# Editing a minibinder against a *Lactobacillus crispatus* metallophosphoesterase family protein

Target sequence: MITKELNTEFWVISDTHLIADSLHDEGQAFSRMQKTSQGKDLYYQEIALSAFMRMAQRKKPAAIIVTGDVTFNGERVSAEKFAQIFKPLKETKVLVLPGNHDIFDGWAREFRGKKQFYAGEISPMFWRSIFDKSYREALDEDDNSLAYSVQLNPQYLLVLADSNFYGKEET

Starting binder: MKPIFIGSHYDPDDDGGVSVALALPLRDATPEQIAAAAEEHFEHARRHPDRPPFQIVRLPPLEED

Predicted structure:
């Protein structure tokens, strides 16, 4: 159970689209990617997300629900950085769902100078592993997806469900 | 009782899947009701893709009278 309080405040965020700073530099390859990213500043995402985490430390909502996309293009390193950024948050539960760019996206890249390289991509097993803290809160998990349910307070069940097609997994 | 819509993600330009968060009374949370609520909210999210990226949600008690 996330909280004992019957009046429950929680925050909902989506489309954080985090790309870890370690996956890019100030070179031409990434600057071209930045020019095509409408309304997002890819260079400062870790700093912005860290500031959001610190706001949650001050305001202490019962939970933060992240409905996806968590990562920019399904990079393992980006998911690890997301989990690391929220690790200091002890009084608020972070509950994640994947978006369509998080699992087996196919476009996970690292950007160096004028070149881009393949980066490790996220499988459903990797997602479950790196966001284990979210799934530890589960009353039940779906066998065929990354969906799960959590008891939010004494009166409500929270259902976190996705219809994403993973392509490489049976279910 | 009707499930409460909490949040969603759907990008119609990427032809991808849908993610939803919803709340329902624990007393009404059978597997059949959970599945029906999820399907209804997948359809709702597909019809309304323009959700704000950040929301503060306050969920009231079931019995406030």
């Amino acid at each position: 159970m996330i909280t004992k309080e019957l009046n429950t405040e929680f925050w909902v965020i989506s489309d954080t689209h985090l790309i870890a700073d370690s996956l890019h530099d100030e070179g031409q390859a990434f600057s071209r990617m930045q020019k095509t990213s409408q309304g997002k500043d890819l260079y400062y995402q870790e700093i912005a997300l860290s500031a959001f985490m610190r706001m949650a430390q001050r305001k202490k909502p019962a939970a933060i629900i992240v409905t996806g996309d968590v990562t920019f293009n399904g990079e393992r390193v980006s998911a690890e950085k997301f989990a690391q950024i929220f690790k200091p948050l002890k009084e608020t539960k972070v509950l994640v769902l994947p978006g369509n760019h998080d699992i087996f996206d196919g476009w996970a890249r690292e950007f160096r100078g004028k070149k881009q390289f393949y980066a490790g991509e996220i499988s459903p097993m990797f997602w479950r592993s790196i966001f284990d803290k979210s799934y530890r809160e589960a009353l039940d998990e779906d066998d065929n997806s990354l969906a799960y349910s959590v008891q939010l307070n004494p009166q409500y069940l929270l259902v976190l469900a996705d219809s994403n097609f993973y392509g490489k997994e049976e279910t | 009782m009707k499930p409460i819509f909490i949040g969603s993600h759907y990008d119609p330009d990427d032809d991808g899947g849908v993610s939803v968060a919803l709340a329902l009374p624990l007393r009404d949370a059978t597997p059949e009701q959970i599945a029906a609520a999820a399907e209804e909210h997948f359809e709702h999210a597909r019809r309304h893709p323009d959700r704000p990226p950040f929301q503060i949600v306050r969920l009231p008690p079931l019995e406030e009278d």

None of these binders was made or tested, so every structure and binding effect here is a prediction.

## Step 1: Leu24→Asp + Leu59→Tyr

The binder's Leu24 made a backbone hydrogen bond with the target's Leu157, while Leu59 bonded to Thr8 and rested against Phe10 and Tyr156. After these edits, predicted binding was far weaker than for the starting binder, which remained the working design. No reliable bound structure emerged. Charge and extra bulk may both be unwelcome beside these hydrophobic target residues.

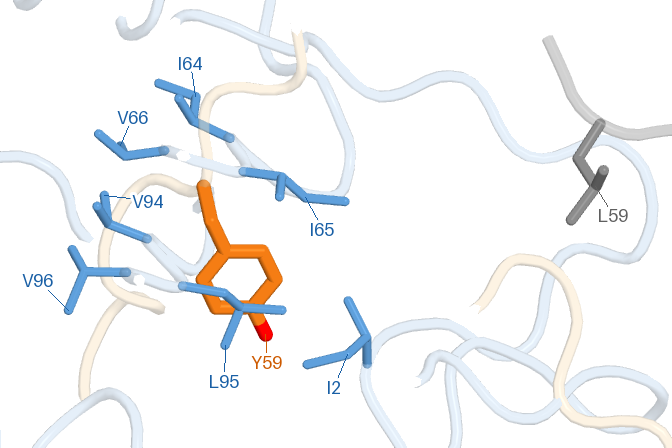
Leu59→Tyr overlaid on the earlier pose near the target's Ile64, Ile65 and Leu95, with old side chains gray, new ones orange and target residues blue. The close-ups each come from a single predicted structure, whose polar contacts are dashed; only those that persist from model to model count as bonds in the text.

## Step 2: Ile4→Leu + Gly16→His + Leu26→Ile

Ile4 touched the target's Tyr156, Gly16 grazed Asn100, and Leu26 lay against Gln151 and Leu157 while bonding to Gln155. The variant was predicted to bind about as tightly as the working design and was set aside. Both leucine/isoleucine swaps preserved their contacts, as similar side chains often do, and His16 only brushed the surface.

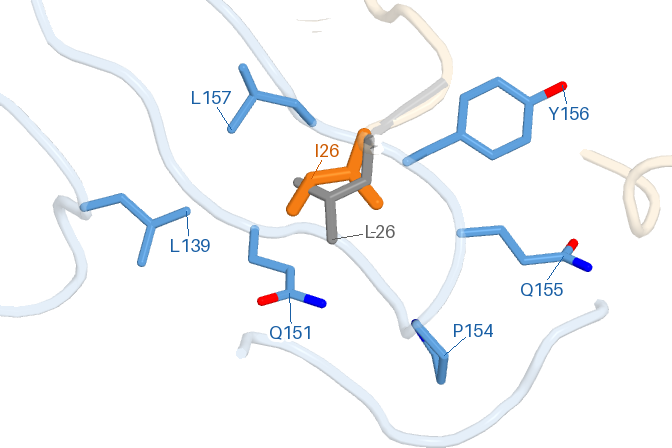
Leu26→Ile with the target's Gln151, Gln155 and Leu157.

## Step 3: Leu24→Tyr + Phe42→Ile + Phe54→Ile

Besides Leu24, this changed Phe42, which covered the target's Ala161 to Ser163, and Phe54, which met Trp11, Ile13 and Phe52. The edits lowered predicted affinity. Tyr24 kept its backbone bond, Ile42 hardly reached the target, and Ile54 held only Ile13. Losing two aromatic partners at position 54 plausibly contributed.

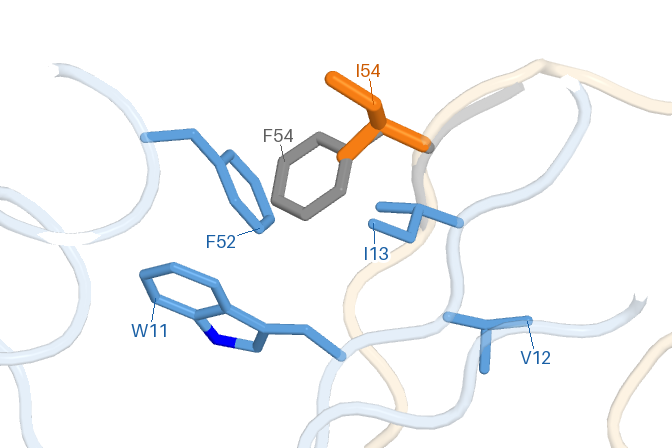
Phe54→Ile with the target's Trp11, Ile13 and Phe52.

## Step 4: Val18→Thr + Leu24→Tyr + Pro25→Phe

Val18 hydrogen-bonded through its backbone to the target's Ser163, Leu24 paired with Leu157, and Pro25 skimmed Gln155 and Tyr156. The modelled grip became much looser, with no dependable placement of the binder. Two neighboring aromatics might disturb the strand pairing, though Thr18 could also be responsible.

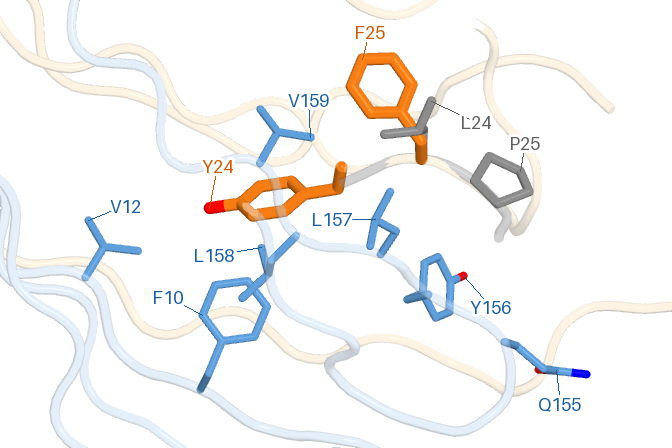
Leu24→Tyr + Pro25→Phe with the target's Gln155 to Val159.

## Step 5: Ala23→Tyr + Phe54→Glu

Ala23 lightly touched the target's Tyr156 and Leu157, and Phe54 sat among Trp11, Ile13 and Phe52. The result was a far weaker predicted binder whose position was uncertain. Burying glutamate's charge in that hydrophobic cluster is a likely cost, but Tyr23 arrived with it.

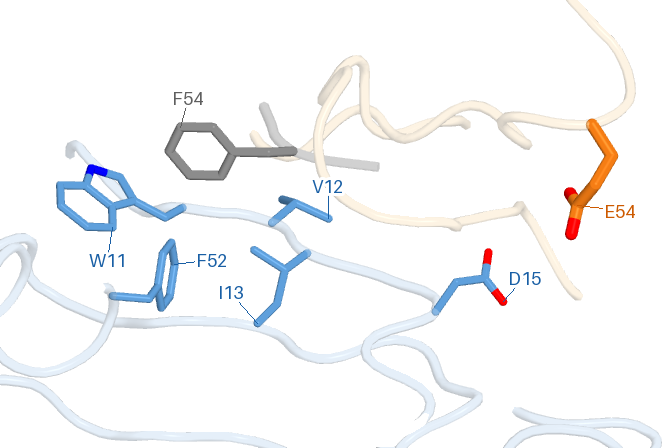
Phe54→Glu overlaid on the earlier pose beside the target's Trp11, Ile13 and Phe52.

## Step 6: Ala21→Gly + Leu59→Trp

Ala21 grazed the target's Ile65, Thr67, Val159 and Leu160, while Leu59 leaned on Phe10 and Tyr156. Computed affinity fell sharply, and no trustworthy complex formed. Glycine tends to destabilize strands, and tryptophan, like tyrosine before it, may fit poorly at position 59.

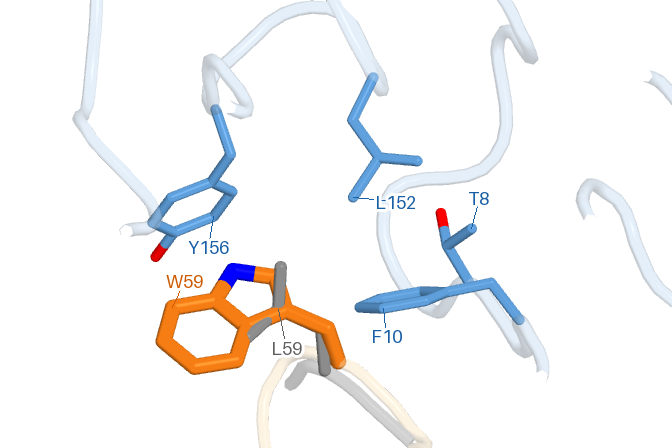
Leu59→Trp with the target's Thr8, Phe10, Leu152 and Tyr156.

## Step 7: Ile6→Gln + Val20→Pro + Gln55→Asn

Ile6 contacted the target's Phe10, and the backbones of Val20 and Gln55 paired with Ala161 and Val12, respectively. The binder was expected to hold on far more loosely, and its placement was unresolved. Pro20 is the natural suspect, since proline lacks the backbone NH used in strand pairing, but it was never tried alone.

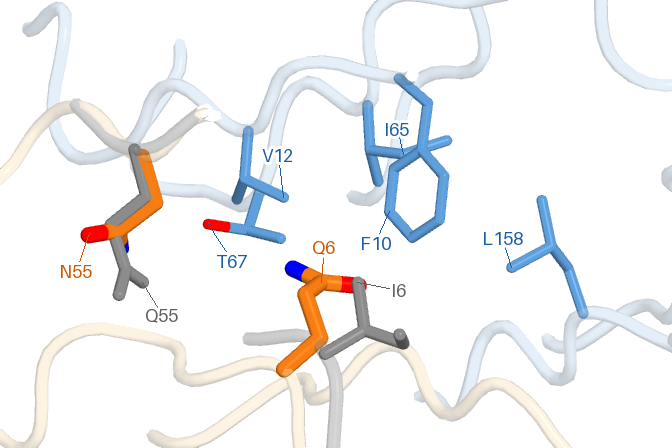
Ile6→Gln + Gln55→Asn with the target's Phe10, Val12, Ile65 and Leu158.

## Step 8: Val18→Ile + Gln55→Ile + Leu62→Ala

Val18 and Gln55 made backbone bonds to the target's Ser163 and Val12, and Leu62 lay across Gln155 and Tyr156. This was a much weaker binder in the prediction, again without a credible bound structure. Alanine probably covers less of Tyr156, but the old contacts do not readily explain so large a drop.

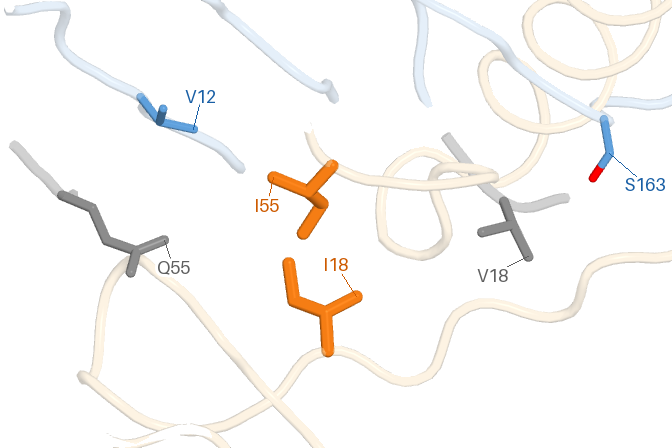
Val18→Ile + Gln55→Ile overlaid on the earlier pose with the target's Val12 and Ser163.

## Step 9: Leu24→Ala + Leu26→Ala + Phe42→Tyr

Leu24 paired with the target's Leu157, Leu26 covered Gln151 and Leu157, and Phe42 rested on Ala161 to Ser163. These edits reduced predicted affinity. Both alanines kept their backbone bonds, but Ala26 touched Tyr156 instead of its former packing partners, and Tyr42 lost Asp162. The binder's Leu22 also came off the target's Val159, suggesting that thinner hydrophobic cover mattered.

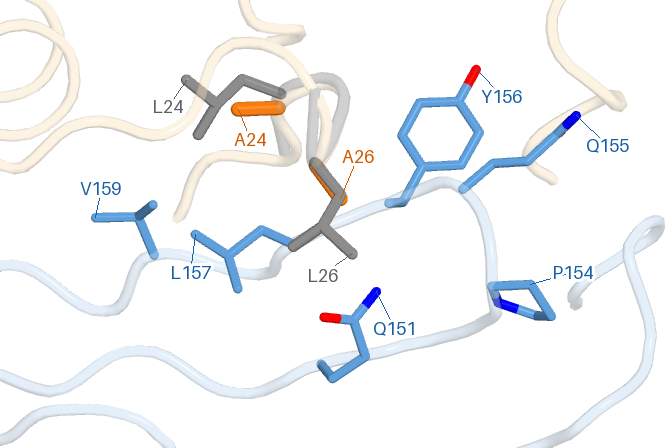
Leu24→Ala + Leu26→Ala with the target's Gln151, Tyr156, Leu157 and Val159.

## Step 10: Asp14→Phe + Val20→Tyr

Asp14 hydrogen-bonded to the target's His101, and Val20 both paired with and lay against Ala161. The modelled hold was about as tight as before, so the working design stayed. Phe14 traded the hydrogen bond for packing against Asn100 and His101, while Tyr20 preserved both of valine's interactions. Small gains and losses elsewhere may have cancelled out.

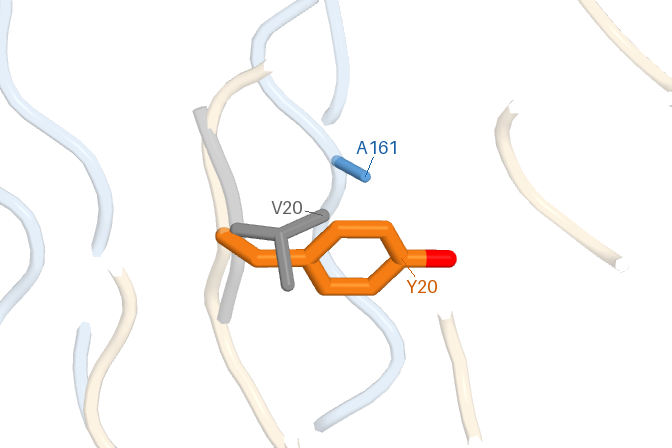
Val20→Tyr with the target's Ala161.

## Step 11: Val20→Arg + Ala23→Tyr

Val20 sat on the target's Ala161, and Ala23 just reached Tyr156 and Leu157. The pair gave a looser predicted binder. Tyr23 gained Phe10, Tyr156 and Leu158, but Arg20 kept only its backbone bond, and the binder's Ile4 and Asp14 lost contacts. Arginine may cover Ala161 poorly, or Tyr23 may displace nearby parts of the binder.

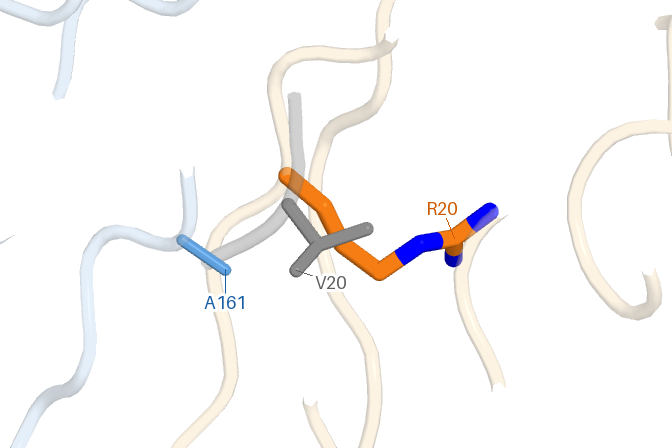
Val20→Arg with the target's Ala161.

## Step 12: Leu22→Phe + Pro61→Glu

Leu22 paired with and touched the target's Val159, while Pro61 lay against Leu6 and Asn7. These edits raised predicted affinity, and the variant became the working design. Phe22 kept both interactions, and Glu61 retained Leu6. The binder's Ile6 also reached the target's Val12, and Pro60 gained a backbone bond to Tyr156. A broader ring over Val159 or a more flexible tail could explain the gain.

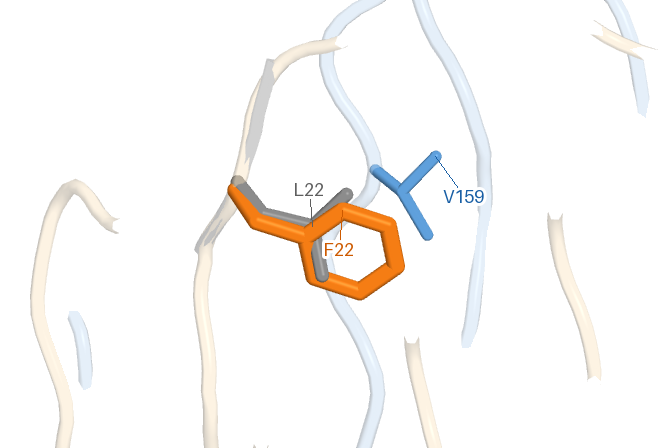
Leu22→Phe with the target's Val159.

## Step 13: Ser8→Thr + Leu59→Phe + Glu61→Asn

In the new working design, Ser8 skimmed the target's Ser14 and Thr67, Leu59 met Phe10, Leu152 and Tyr156, and Glu61 touched Leu6. The edited binder was predicted to hold on more loosely. Thr8 and Phe59 kept the same partners, while Asn61 left Leu6 to hydrogen-bond with Gln155. That shift may have hurt, as may the ring at position 59, since every aromatic tried there accompanied a decline.

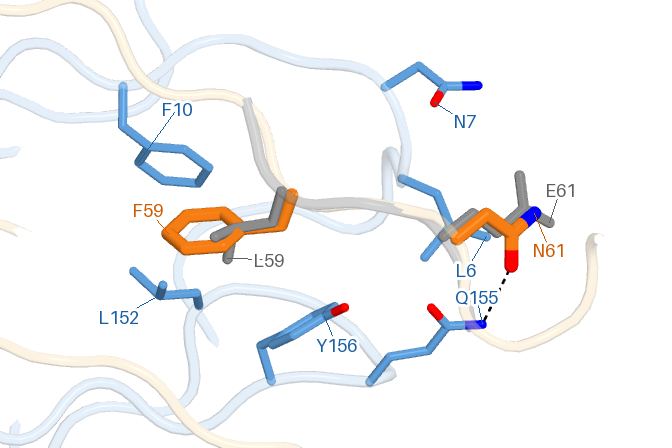
Leu59→Phe + Glu61→Asn with the target's Leu6, Phe10, Leu152, Gln155 and Tyr156.

## Step 14: Ser8→Gly + Ile56→Val

Ser8 had only glancing contact with the target's Ser14 and Thr67, and Ile56 rested on Glu9 and Trp11. Computed binding roughly matched the working design, and the edits were not kept. Both smaller residues retained their partners, although the binder's Ile4 lost the target's Tyr156. Valine apparently supplied enough branched, hydrophobic surface.

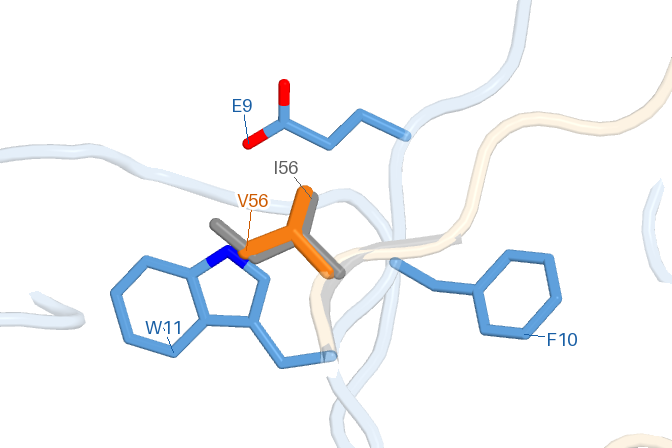
Ile56→Val with the target's Glu9, Phe10 and Trp11.

## Step 15: Gly7→Tyr + Leu24→Ile + Pro53→Val

Gly7 grazed the target's Val12 and Thr67, Leu24 now packed against Leu157 as well as pairing with it, and Pro53 bonded to Ser14. The edits lowered expected affinity. Tyr7 found no lasting partner, and positions 24 and 53 made only backbone bonds. The binder's His9 and Asp14 both lost hydrogen bonds to the target's Asn100, perhaps because the bulky tyrosine shifted that stretch.

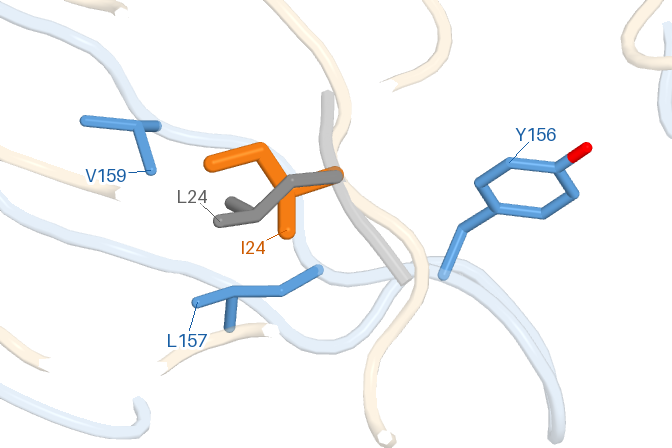
Leu24→Ile with the target's Tyr156, Leu157 and Val159.

## Step 16: Gly16→Phe + Phe42→Glu + Pro53→Asp

Gly16 brushed the target's Asn100, Phe42 covered Ala161 to Ser163, and Pro53 paired with Ser14. The predicted hold was about as tight as the working design's, which stayed in place. Phe16 and Glu42 made only faint contacts, and Asp53 kept its backbone bond but approached the like-charged target Asp15. A new backbone bond from the binder's Ser8 to the target's Thr67 may have offset the costs.

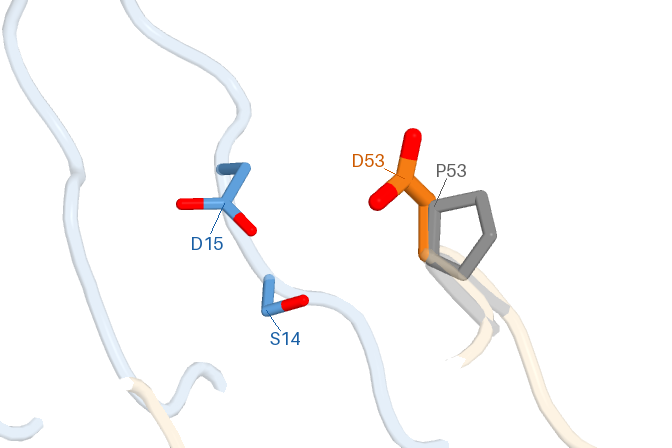
Pro53→Asp with the target's Ser14 and Asp15.

## Step 17: Ile6→Leu + His41→Phe + Phe42→Glu

Ile6 touched the target's Phe10 and Val12, His41 had no consistent target partner, and Phe42 lay over Ala161 to Ser163. This combination was a tighter predicted binder and became the working design. Leu6 and Glu42 only skimmed the target, Phe41 stayed clear of it, and Ser8 again bonded to the target's Thr67. These contacts explain little of the gain, which might instead reflect packing within the binder.

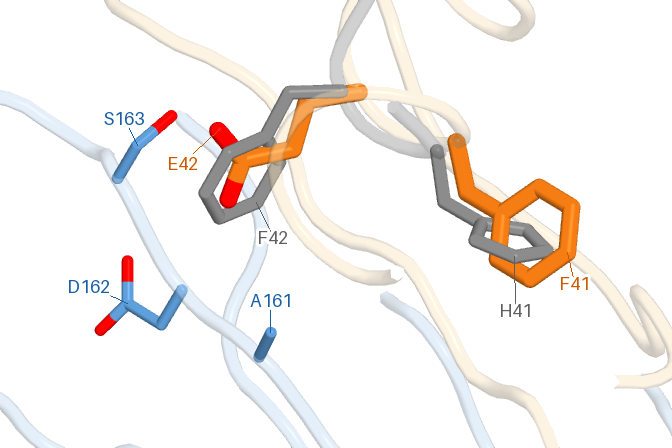
His41→Phe + Phe42→Glu with the target's Ala161, Asp162 and Ser163.

## The final design

The best design came from step 17 and carried Ile6→Leu + Leu22→Phe + His41→Phe + Phe42→Glu + Pro61→Glu. It was predicted to bind far more tightly than the starting binder, with a confidently modelled interface.

Final sequence: MKPIFLGSHYDPDDDGGVSVAFALPLRDATPEQIAAAAEEFEEHARRHPDRPPFQIVRLPELEED

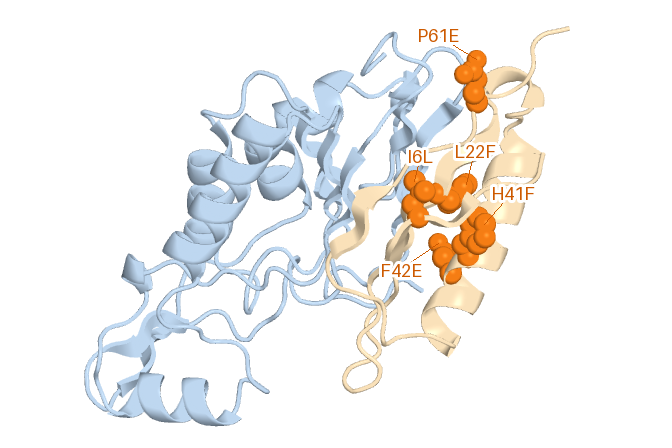
The final complex, with the target pale blue, the binder pale orange and side chains that differ from the start as orange spheres.

## What this target wants

The predictions favored a binder that pairs its backbone with two target strands. Binder positions 18, 20, 22, 24 and 26 followed the target from Ser163 back to Gln155, while 53, 55 and 57 ran along Ser14, Val12 and Phe10.

Hydrophobic side chains were favored around this framework: valine or tyrosine at 20 over the target's Ala161, phenylalanine at 22 over Val159, leucine at 24 and leucine or isoleucine at 26 against Leu157. Position 54 suited phenylalanine against the target's Trp11, Ile13 and Phe52, position 56 took isoleucine or valine, and leucines at 59 and 62 covered Tyr156. Polar contacts completed the modelled interface, with the binder's His9 bonding to the target's Asp15, Asp69 and Asn100, and Arg58 forming a salt bridge with Glu9. Phe42 proved dispensable.

The predictions argued against replacing the binder's Val18, Leu24, Phe54 or Gln55, against proline or arginine at 20, and against aromatics at 23 or 59. Because edits always came in groups, these preferences remain inferences.